# Mutating a nanobody at the surface of a RelE/ParE family toxin

The surface covered by the binder is mostly helical, with a contribution from a neighboring strand. It combines leucines and aromatic side chains with aspartate, asparagine and lysines, so it offers both nonpolar and polar partners. It belongs to a type II toxin-antitoxin system RelE/ParE family toxin from Flavobacteriaceae, and the binder is a nanobody of 125 residues. All structures and outcomes described here are predicted by computation, and none comes from an experiment.

Target sequence: MVKLQVVWSDNSLFQLKDSLEYLKEKSPKSAFKVKSALLKTAKDLSKNSETYAFDRFRKDNDGSFRSFEKYSFRVTYQIKDMQVLILRVRHTSREPLED

Starting nanobody sequence: QVQLQESGGGLVQPGGSLRLSCAASGLISGILIMGWFRQAPGKEREFVAMINVVIDDTDYADSVKGRFTISRDNGKNTVYLQMDSLKPEDTAVYYCAARNYGSGYTGYRLDSFSWGQGTQVTVSS

Residues are numbered sequentially along each chain, without an antibody numbering scheme. In the starting model, all three of the nanobody's binding loops reach the target. CDR1 lies against target D10, L13 and K17, CDR2 against W8, L13, L16, K17, K35 and L39, and CDR3 against D10, N11 and F14. Each trial makes one mutation in the best design so far and is compared with that design.

## Trial 1: D56→E

The mutation D56→E in CDR2 has an essentially neutral predicted effect. Binder D56 only grazes target K35, whereas glutamate, longer by one methylene group, forms a salt bridge with it. At the same time, the backbone hydrogen bond between binder V54 and K35 disappears. One interaction with this lysine may simply be traded for another, and the starting design is retained.

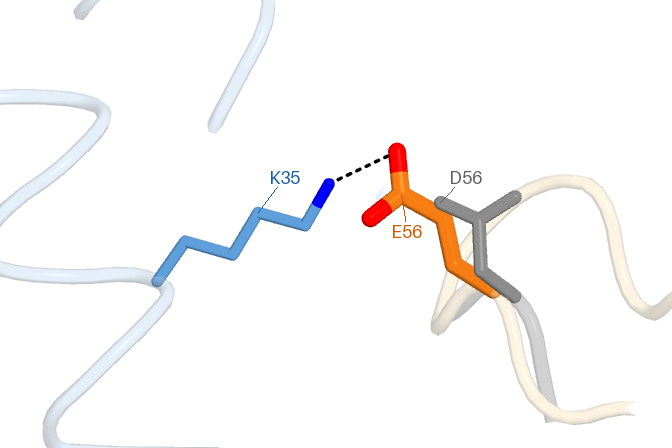
D56→E is shown beside target K35, with the old side chain in gray, the new one in orange and the target in blue, as in all the close-ups. Throughout, dashed lines are the polar contacts of just the one model drawn; the text goes by what most predictions agree on, which may be fewer bonds.

## Trial 2: S29→K

In CDR1, S29→K is favored by the calculation. Serine and lysine both make a backbone hydrogen bond with target K17, and the longer, positively charged side chain finds no new partner. The contacts therefore leave the gain unexplained. K29 is carried forward in the best design so far.

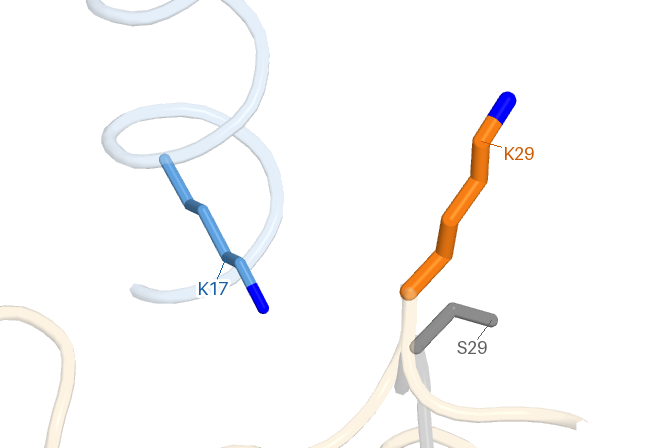
The S29→K site is shown with target K17.

## Trial 3: Y101→K

For Y101→K in CDR3, the predicted effect is negative. The tyrosine rests against target D10, N11 and F14 and forms a hydrogen bond with N11. With lysine, the complex cannot be placed with confidence, so its contacts are uncertain. A positive charge near D10 might seem attractive, but a flexible chain is probably a poor substitute for a broad, rigid ring. Y101 stays.

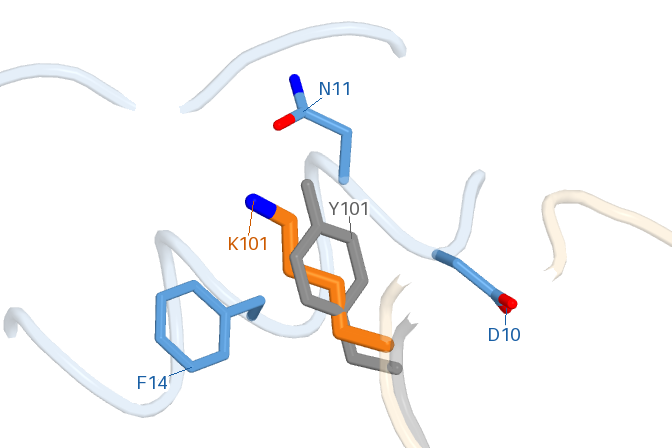
Y101→K is shown with target D10, N11 and F14.

## Trial 4: I33→F

The calculation favors I33→F in CDR1. Isoleucine has no consistent contact with the target, while phenylalanine lies against target L13, a leucine also touched by binder L32, N52 and V54. The larger ring plausibly spans a gap and adds to the nonpolar surface buried around this residue. F33 joins K29 in the best design so far.

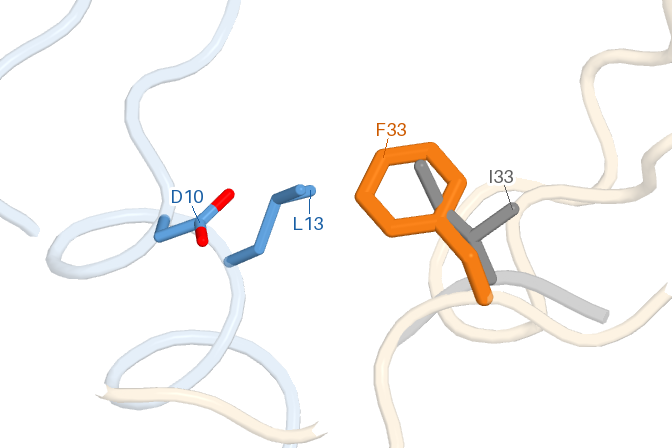
I33→F is shown near target D10 and L13.

## Trial 5: F33→L

At the same position, F33→L has a strongly negative predicted effect. The contact with target L13 is lost, and leucine makes no other stable one. Since neither leucine nor isoleucine holds this contact, hydrophobicity alone appears insufficient, and the reach or flat shape of the ring seems to matter. F33 is kept.

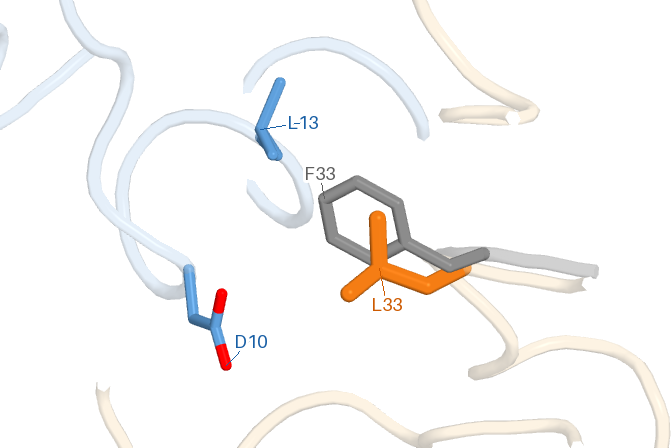
F33→L is shown near target D10 and L13.

## Trial 6: R99→N

R99→N, in CDR3, is strongly disfavored by the calculation. Arginine forms a salt bridge with the carboxylate of target D10. Asparagine, although capable of hydrogen bonding, is short and uncharged and makes no lasting contact with the target. The result suggests that this ion pair is an important anchor, and R99 is retained.

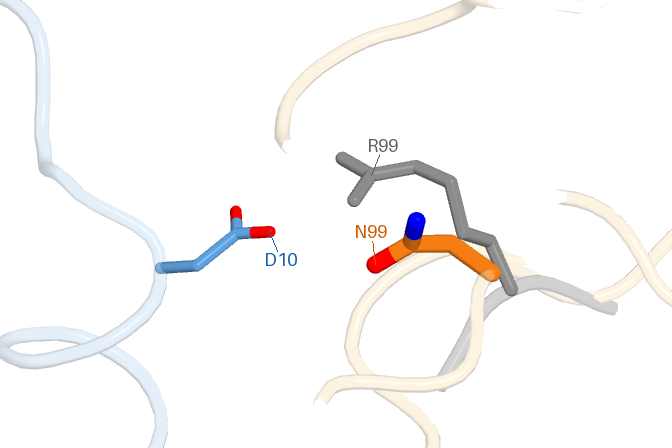
The R99→N site is shown with target D10.

## Trial 7: N100→E

Making N100→E in CDR3 leaves the prediction about where it was. Neither asparagine nor glutamate engages the target consistently, which probably explains why the added negative charge matters so little. A residue can sit between two interface positions, here binder R99 and Y101, without taking part itself. The mutation is not adopted.

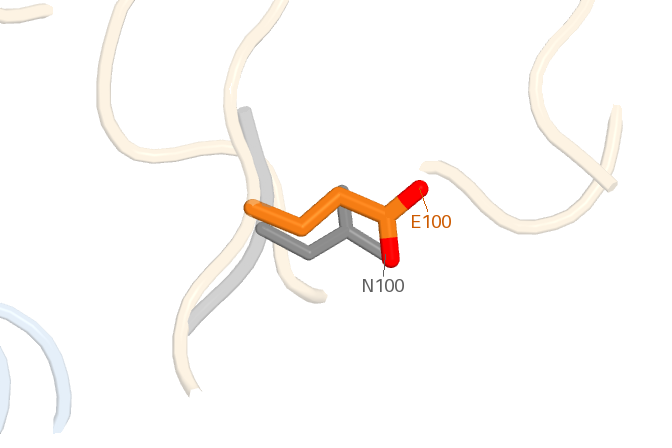
N100→E is shown with no target residue close enough to be drawn.

## Trial 8: R99→E

With the charge reversal R99→E, the predicted effect is strongly negative. The salt bridge to target D10 is no longer possible, and the variant has no reliably modelled binding arrangement. If the loop stayed in place, glutamate would bring one carboxylate toward another, so repulsion may add to the cost of losing the ion pair. Arginine remains.

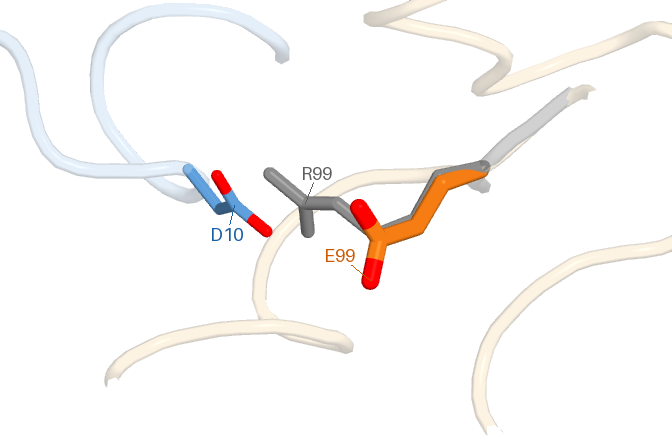
R99→E is shown with target D10, with the variant laid onto the earlier design's pose.

## Trial 9: Y101→Q

The calculation strongly disfavors Y101→Q. Glutamine still touches target F14, but gives up the tyrosine's packing against D10 and N11 and its hydrogen bond to N11. Elsewhere, binder Y105 comes to rest on target V7, S9 and L85, which suggests a shift in the loop or the docking. These new contacts evidently do not compensate. As with lysine, a flexible polar chain seems unable to replace the ring, and Y101 is kept.

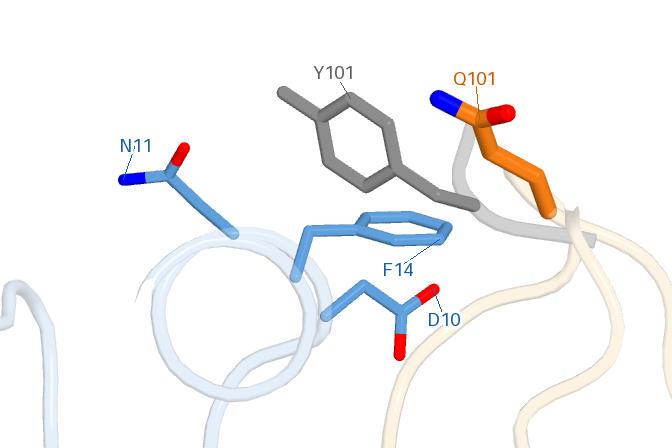
Y101→Q is shown with target D10, N11 and F14.

## Trial 10: R99→Y

For R99→Y, the predicted effect is negative and large. Tyrosine is bulky and can donate a hydrogen bond, but it lacks the charge with which arginine pairs with target D10. The model settles on no trustworthy pose, so little can be said about where the ring lies. The best design so far is unchanged.

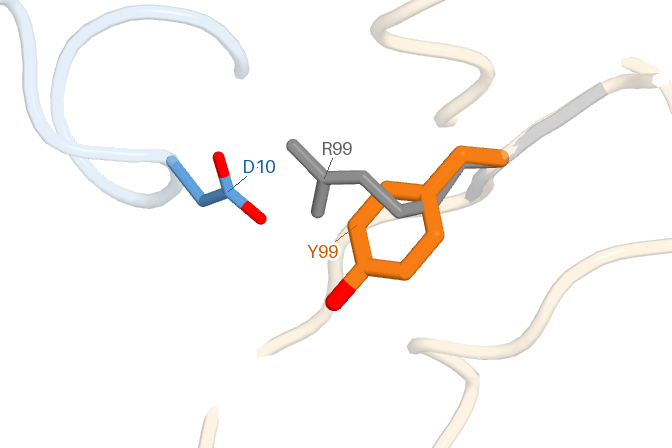
R99→Y is shown with target D10, with the variant superimposed on the earlier design's pose.

## Trial 11: G30→S

G30→S in CDR1 has a positive predicted effect. Glycine scarcely meets target F14, whereas serine sits against its ring. Adding a side chain may fill a small space there, and replacing glycine may also make the loop less flexible, although the trial cannot separate these explanations. S30 is carried forward with K29 and F33.

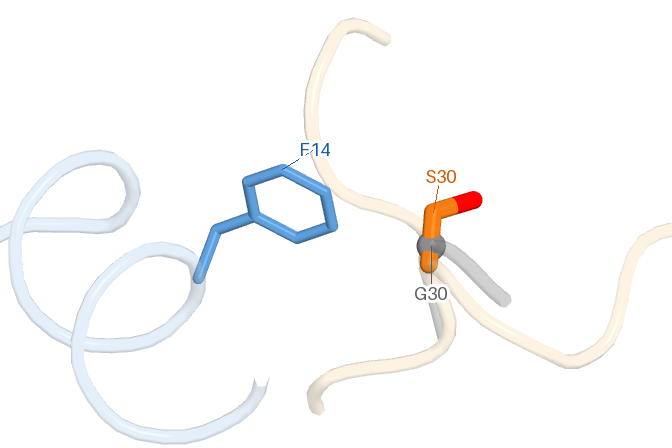
The G30→S site is shown with target F14.

## Trial 12: I31→V

The calculation is largely indifferent to I31→V in CDR1. Both residues make a backbone hydrogen bond with target K17. Valine keeps the branched, nonpolar character of isoleucine and lacks only one carbon, which this interaction apparently does not need. I31 stays in place.

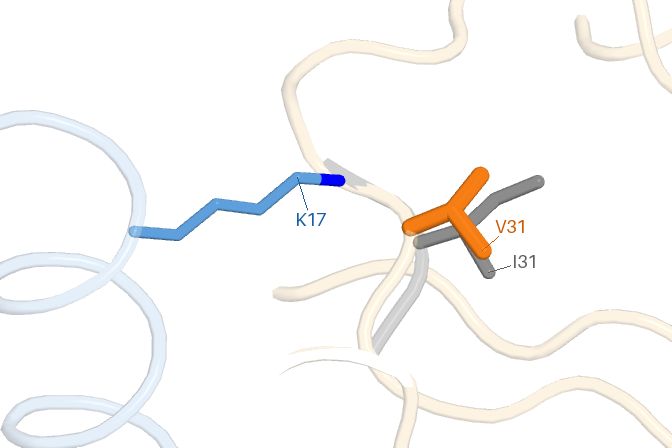
The I31→V site is shown with target K17.

## Trial 13: D56→G

D56→G is disfavored by the calculation. In the best design so far, binder D56 forms a salt bridge with target K35, which it only grazed at the start. Glycine removes the carboxylate and has no dependable contact. Given the neutral result with glutamate earlier, an acidic group seems to matter more here than its exact length, though glycine could also loosen the loop. D56 is retained.

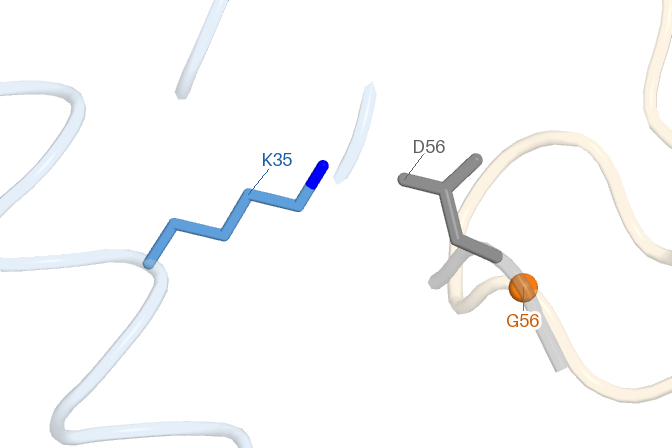
The D56→G site is shown with target K35.

## Trial 14: S30→W

The predicted effect of S30→W is close to neutral. Tryptophan lies against target F14 just as serine does, and its much larger ring system gains no additional partner. The position appears to have room for bulk without rewarding it, consistent with the idea that simply having a side chain is what helps. Serine is kept.

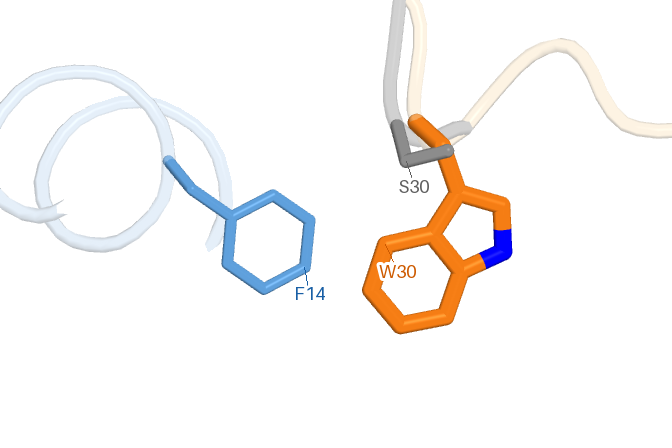
The S30→W site is shown with target F14.

## Trial 15: I28→T

In CDR1, I28→T is neither clearly favored nor disfavored. Isoleucine has only marginal contact with target K17, and the threonine variant gains a backbone hydrogen bond to it. Binder K29 and I31 already engage this lysine in the same way, so a further bond may add little. The mutation is not carried forward.

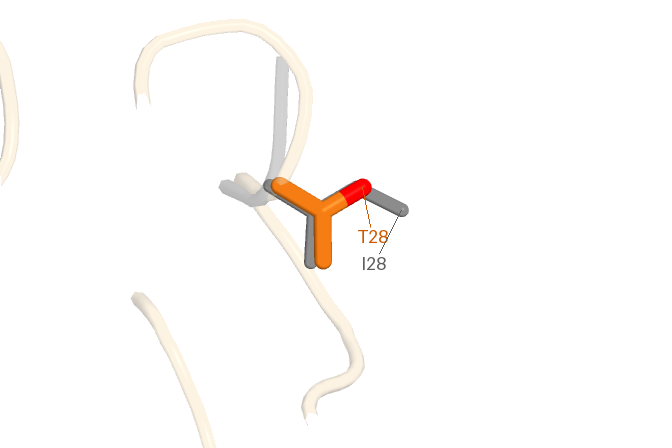
I28→T is shown without any target residue, as none is near enough to be drawn.

## Trial 16: R99→Y

Made again, now in a design containing S30, R99→Y is disfavored by the calculation, though less heavily than before. This time tyrosine lies against target D10 and forms a hydrogen bond with it in place of the salt bridge. A neutral donor thus seems to be only a partial substitute for the charged arginine. The contacts do not reveal why the penalty is smaller in this background. R99 stays.

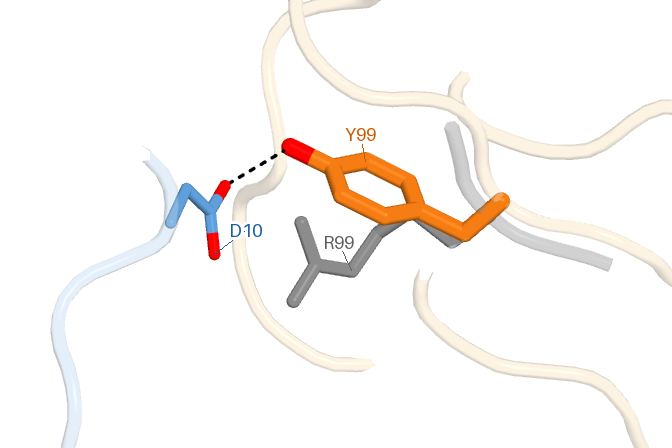
The R99→Y site is shown with target D10.

## Trial 17: F33→D

For F33→D, the calculation gives a strongly negative effect. Aspartate loses the packing against target L13 and establishes no steady contact of its own. A short, charged side chain is poorly suited to covering a leucine, and nearby target D10 may repel it. Because uncharged leucine also fares badly here, loss of the ring could be explanation enough. F33 is retained.

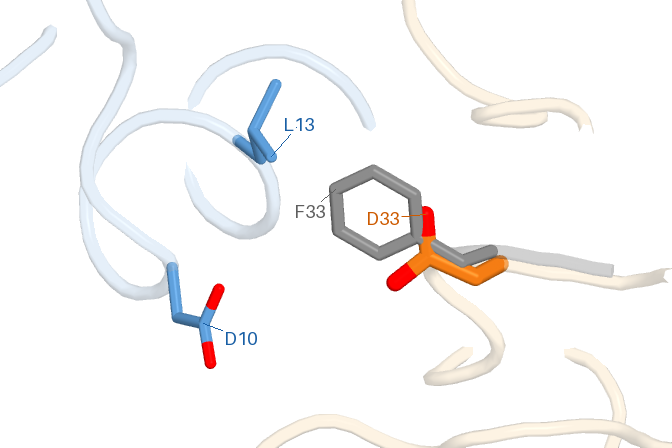
F33→D is shown near target D10 and L13.

## The resulting design

The best design overall carries S29→K, G30→S and I33→F, all in CDR1. It is strongly favored over the starting nanobody by the calculation, although its predicted interface is only moderately confident.

Final nanobody sequence: QVQLQESGGGLVQPGGSLRLSCAASGLIKSILFMGWFRQAPGKEREFVAMINVVIDDTDYADSVKGRFTISRDNGKNTVYLQMDSLKPEDTAVYYCAARNYGSGYTGYRLDSFSWGQGTQVTVSS

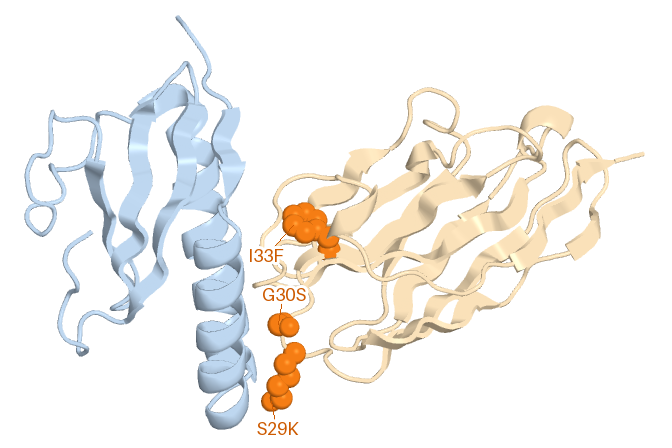
The whole final complex is shown with the target in pale blue, the binder in pale orange and the side chains that differ from the start as orange spheres.

## What the target wants from a binder

The predictions favor a binder that covers the nonpolar residues of this surface and meets its charges with opposite ones. Binder position 99 is best served by arginine, paired with target D10. Position 101 favors tyrosine, which spans target D10, N11 and F14 and hydrogen bonds to N11. Position 33 favors phenylalanine against target L13. Position 56 suits an acidic side chain facing target K35, while position 30 prefers a side chain against target F14, with serine sufficient. Lysine is favored over serine at position 29, for reasons the contacts do not show.

Binder L32, N52, V54 and I55 complete the modelled interface, together covering target W8, D10, L13, F14, L16, K17 and L39, but their preferences are untested. So is the effect of binder framework residue R72, whose positive charge lies close to that of target K35.

The calculations argue against neutral or acidic replacements for R99, flexible polar replacements for Y101, smaller side chains in place of F33, and glycine at positions 30 and 56. The substitutions tried at 28, 31 and 100 make little difference, and an added contact or a larger side chain does not by itself improve predicted binding.